Biochemist: The target is a DUF559 domain-containing protein from Sphingomonas: MLKGNGRSYRRAKRLRREMTLPEVLLWQAVRGRDGEKWRKQHPAGPYILDFYCDAVRLCVEIDGEMHAHGTAPAADARRDAWLAAEGVATLRIPAVEVLNNLDGLVMWIGEVVAERRRDIRGG

The starting binder is an antibody Fv: VH: EVQLQQSGPELVKPGASVKMSCKASGYIFTYGKMHWVKQKPGQGLEWIGYIDLQIGLTKYNEKFKGKATLTSDKSSSTAYMELSSLASEDSAVYYCARGIPFPYFEYWGQGTLVTVSA VL: NIMMTQSPSSLAVSAGEKVTMSCKSSQSLLDTYFGINRLAWYQQKPGQSPKLLIYWASKRDSGVPDRFTGSGSGTDFTLTISSVQAEDLAVYYCHQYYSGHTFGGGTKLEIK

Where does it sit?

Structural biologist: The structures and outcomes I describe are computed predictions, unverified by measurement. Numbering is sequential along each chain; H: and L: mark the binder's heavy and light chains, and target residues have no prefix.

The Fv lies along a helix where hydrophobic M107, W108 and V112 mix with acidic D103, E111 and E115. The heavy chain also reaches E97 and a strand at L91 and R92, while the light chain reaches R33.

Biochemist: Rate H:I55L with H:F102D as positive, negative or null for affinity.

Structural biologist: Strongly positive, by prediction. In CDR-H2, H:L55 keeps isoleucine's contact with V112 and adds L91. In CDR-H3, H:F102 lay against N101, D103 and G104; aspartate instead hydrogen-bonds to N101, despite the nearby negative D103. A polar residue may suit that polar patch, but either replacement could drive the gain. This variant becomes the reference, the design we build on and compare against.

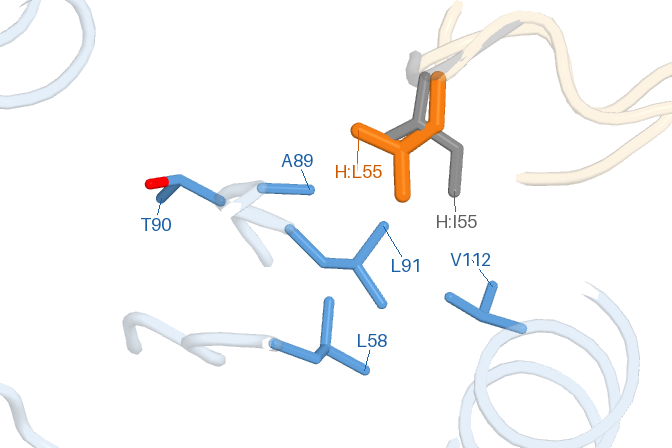
H:I55L near L91 and V112, with the old side chain gray, the new one orange and target residues blue. These views use one predicted model apiece and draw its polar contacts as dashes; the text goes by what most predictions agree on, which may be fewer bonds.

Biochemist: Is H:G32F with H:K33R an upgrade over the reference?

Structural biologist: No, it's a large predicted downgrade. In the reference's CDR-H1, H:G32 grazes W108 and H:K33 forms a salt bridge with E111. The variant cannot be placed reliably on the target, so there are no new contacts to interpret.

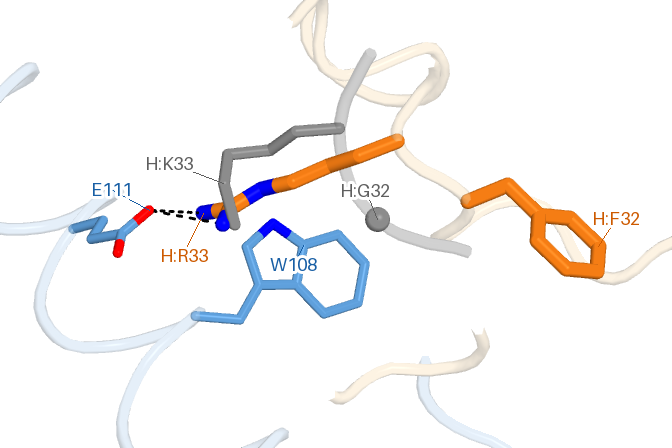
H:G32F and H:K33R with W108 and E111.

Biochemist: Tell me whether H:Q54N with H:K59R improves affinity.

Structural biologist: No, predicted affinity drops. H:Q54 rests against L91 and R92 and hydrogen-bonds to the R92 backbone. Asparagine touches L91 and W108 but loses that bond, perhaps because it is too short. H:R59 meets E115 and sits near the positive R118, just as lysine does.

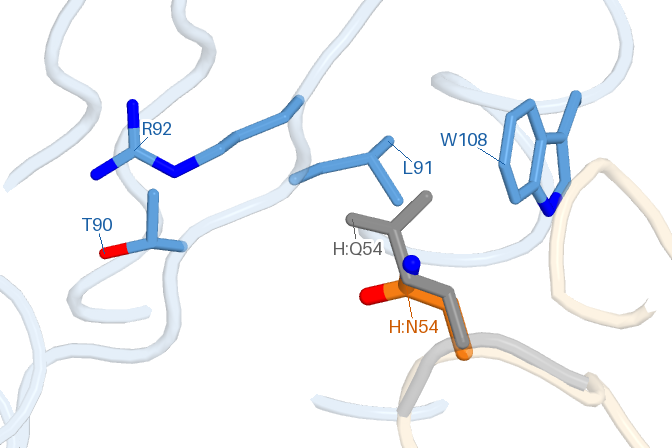
H:Q54N with L91, R92 and W108.

Biochemist: Does L:I36A with L:R38Y cost us anything in binding?

Structural biologist: Yes, modelled binding weakens. In CDR-L1, L:A36 gives up isoleucine's faint contact with D103. L:Y38 still leans on M107 but cannot make arginine's salt bridge to D103. Taking a positive partner from that acid is a plausible cause.

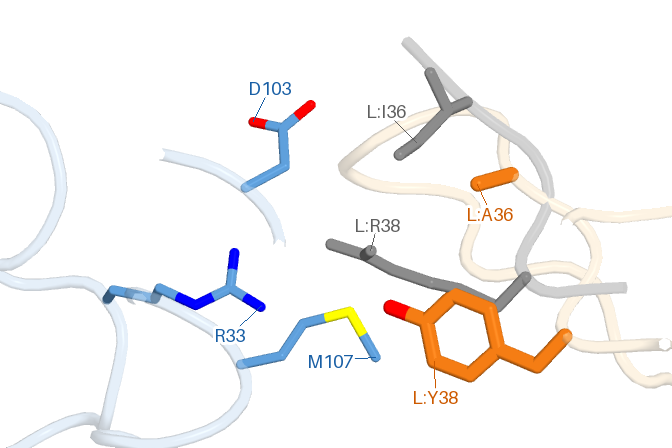
L:I36A and L:R38Y with R33, D103 and M107.

Biochemist: Would H:G32V strengthen the grip?

Structural biologist: No, it is expected to weaken it greatly. Valine only brushes W108, like glycine, while the hydrogen bonds from H:D102 to N101 and H:Y50 to E115 disappear. I infer that a side chain here disturbs the surrounding loops, which may need glycine's small size or backbone freedom.

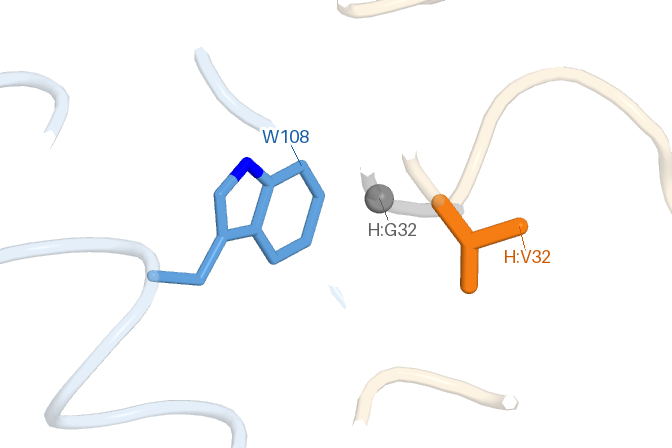
H:G32V with W108.

Biochemist: How does H:T58D rate: positive, negative or null?

Structural biologist: Negative for predicted affinity. Threonine and aspartate both just skim E115 from CDR-H2, and neighbouring H:L57 loses contact with V112. Added negative charge may be unwelcome beside this acidic helix.

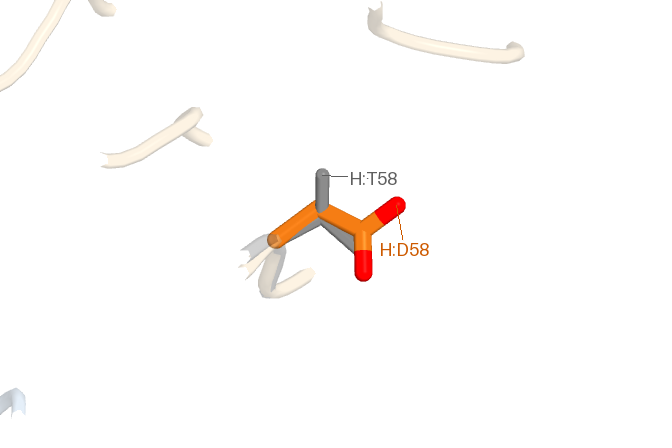
H:T58D, with no target residue close enough to draw.

Biochemist: Is H:T58R an upgrade?

Structural biologist: No, it's predicted to be a sideways move. Arginine keeps the marginal contact with E115 and adds a similar one with R118. It forms no salt bridge, so its charge seems to find little use.

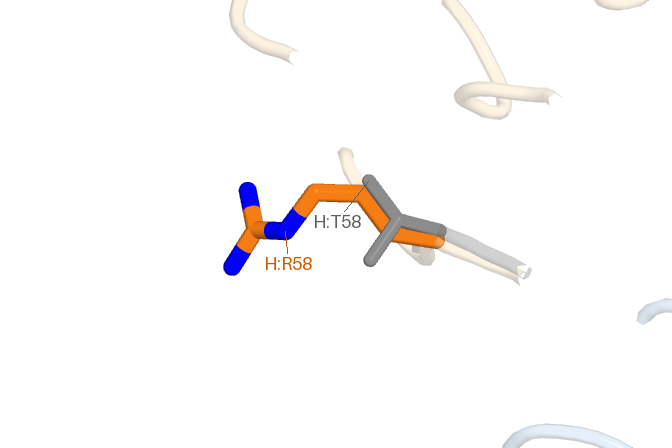
H:T58R, with no target residue close enough to draw.

Biochemist: Does H:L57Y with H:T58F improve affinity?

Structural biologist: No, computed affinity is about steady. H:Y57 retains leucine's contacts with V112 and E115 and adds packing and a hydrogen bond to R116. H:F58 stays at the fringe of E115. The contacts don't explain why the added bond brings no gain.

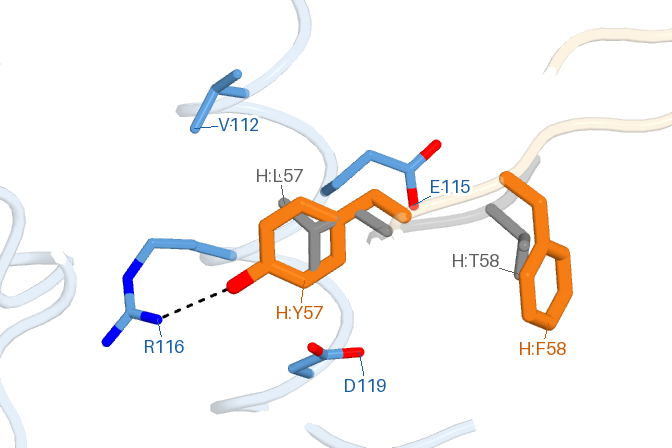
H:L57Y and H:T58F with V112, E115 and R116.

Biochemist: Does L:I36K cost us any binding?

Structural biologist: No, it gains predicted binding. Where isoleucine hardly reaches D103, lysine forms a salt bridge with it. The close approach of H:D102 to D103, acid against acid, also disappears. Better charge pairing is the likely reason, and this variant becomes the reference.

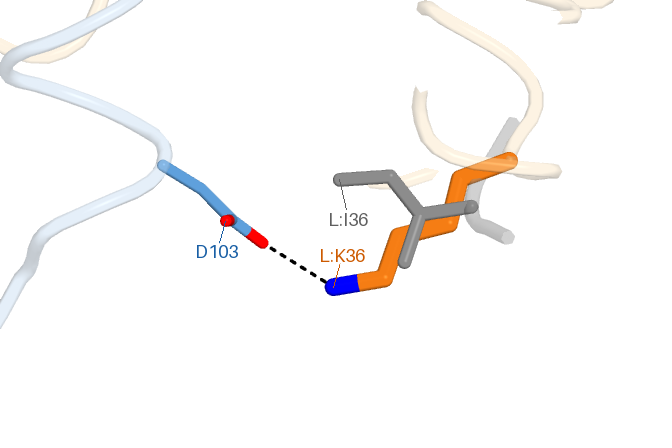
L:I36K with D103.

Biochemist: Would H:P103R with L:F34Y tighten the grip?

Structural biologist: No, the modelled grip is far weaker. H:P103 sits against M107, whereas arginine hydrogen-bonds to N101, and H:D102 loses its own bond there. L:F34 covers R33, D103, V106 and M107; tyrosine keeps only V106. Both replacements withdraw from M107, so lost hydrophobic packing may be responsible.

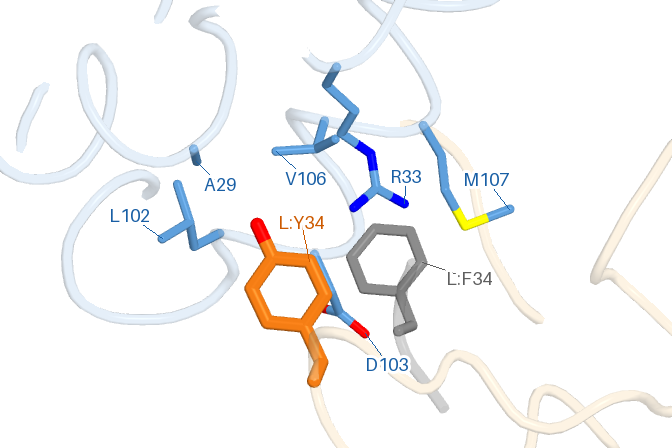
L:F34Y with R33, D103, V106 and M107.

Biochemist: Rate H:Y31L with H:K33M for affinity.

Structural biologist: Positive, as predicted from the structure. H:Y31 spans P94, E97, L105 and W108, and leucine keeps E97 and W108. H:M33 trades lysine's salt bridge to E111 for packing against W108 and E111. Meanwhile E111 gains a hydrogen bond from H:Y50 and a salt bridge from H:K59. The pair may give the tryptophan better hydrophobic cover while neighbours satisfy the acid. Both replacements enter the reference.

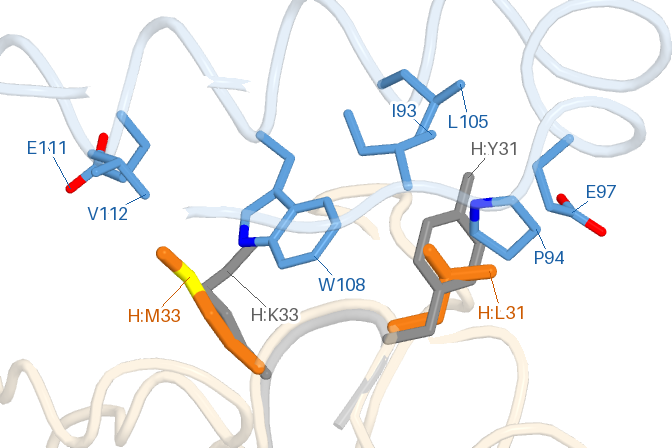
H:Y31L and H:K33M with E97, W108 and E111.

Biochemist: Is H:L55F with L:R38P an upgrade over that?

Structural biologist: No, it's a predicted downgrade. H:F55 adds L58, A89 and T90 to leucine's L91 and V112, but H:Q54 shifts its backbone hydrogen bond from R92 to T90. L:R38 lies on M107 near R33, while proline makes no lasting contact and might distort CDR-L1. Either replacement could be at fault.

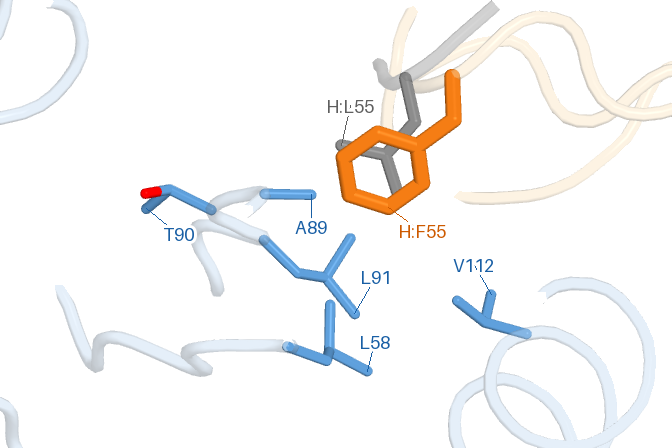
H:L55F with L58, A89, T90, L91 and V112.

Biochemist: Tell me whether L:Y33K with L:R38K improves affinity.

Structural biologist: No, expected affinity stays about level. L:Y33 hydrogen-bonds to the A29 backbone and rests on R33; lysine merely grazes R33. L:K38 scarcely meets M107 but avoids arginine's closeness to the positive R33. Relieved repulsion might offset the lost contacts. The reference stays.

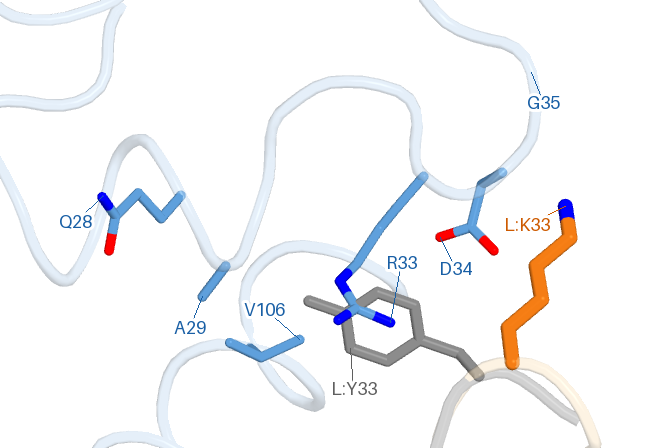
L:Y33K with Q28, A29 and R33.

Biochemist: Is there a cost to H:L31V with H:Q54L?

Structural biologist: Yes, a large loss of predicted binding. H:V31 keeps W108 but exchanges E97 for P94. H:L54 keeps L91 but leaves R92, and its side chain cannot hydrogen-bond. As with H:Q54N, losing the R92 backbone bond may matter, though neither variant isolates it.

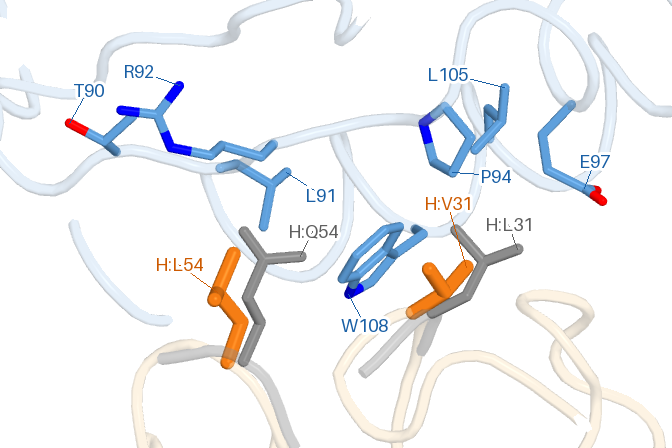
H:L31V and H:Q54L with L91, R92, P94, E97 and W108.

Biochemist: Would H:G32I strengthen the grip?

Structural biologist: No, the computed grip weakens sharply. Isoleucine lacks even glycine's slight touch on W108. H:Y27 and H:L31 lose their packing against E97, as does H:Q54 against R92, again suggesting that bulk here displaces the loops.

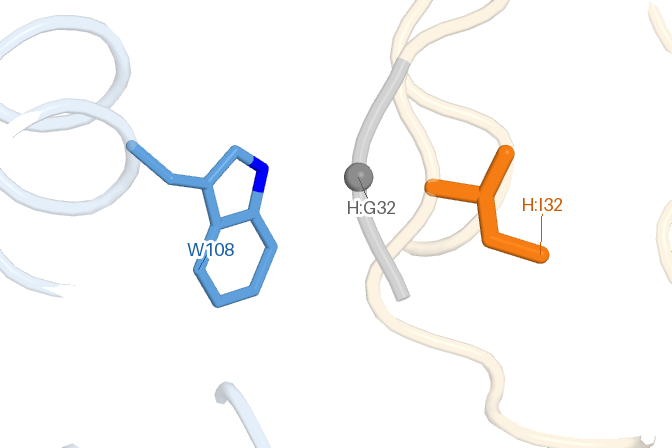
H:G32I with W108.

Biochemist: Which design comes out best overall?

Structural biologist: The one carrying H:Y31L, H:K33M, H:I55L, H:F102D and L:I36K. It is predicted to bind far better than the start, with a confidently modelled interface: VH: EVQLQQSGPELVKPGASVKMSCKASGYIFTLGMMHWVKQKPGQGLEWIGYIDLQLGLTKYNEKFKGKATLTSDKSSSTAYMELSSLASEDSAVYYCARGIPDPYFEYWGQGTLVTVSA VL: NIMMTQSPSSLAVSAGEKVTMSCKSSQSLLDTYFGKNRLAWYQQKPGQSPKLLIYWASKRDSGVPDRFTGSGSGTDFTLTISSVQAEDLAVYYCHQYYSGHTFGGGTKLEIK

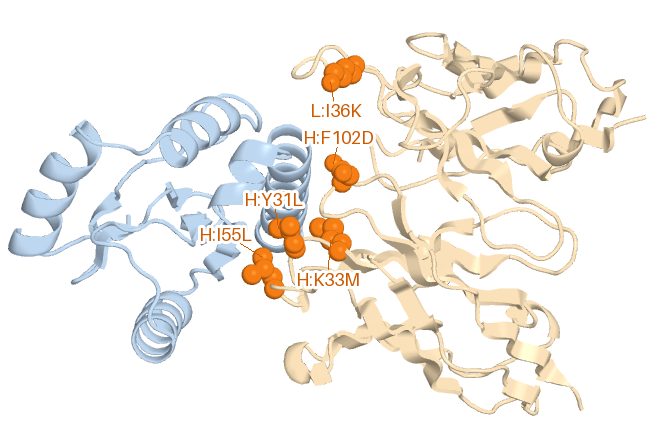
The final complex, with the target pale blue, the binder pale orange and side chains that differ from the start as orange spheres.

Biochemist: So what does this target want from a binder?

Structural biologist: The predictions favor hydrophobic cover along the helix: H:L31, H:M33 and H:P101 around W108, H:P103 and L:F34 on M107, and H:L55 between V112 and the strand's L91.

Around that core, they favor matched polar partners. L:K36 pairs with D103, the only gain traced to a single replacement. H:Y50 and H:K59 serve E111, H:D102 bonds to N101, and H:Q54 has the length and polarity to bond to the R92 backbone.

They favor keeping H:G32 as glycine, since every variant with a larger residue there fares far worse. They also argue against an acid at H:58, uncovering M107, or leaving D103 without a positive partner. Larger side chains at H:57 and H:58 appear tolerated but bring no predicted gain.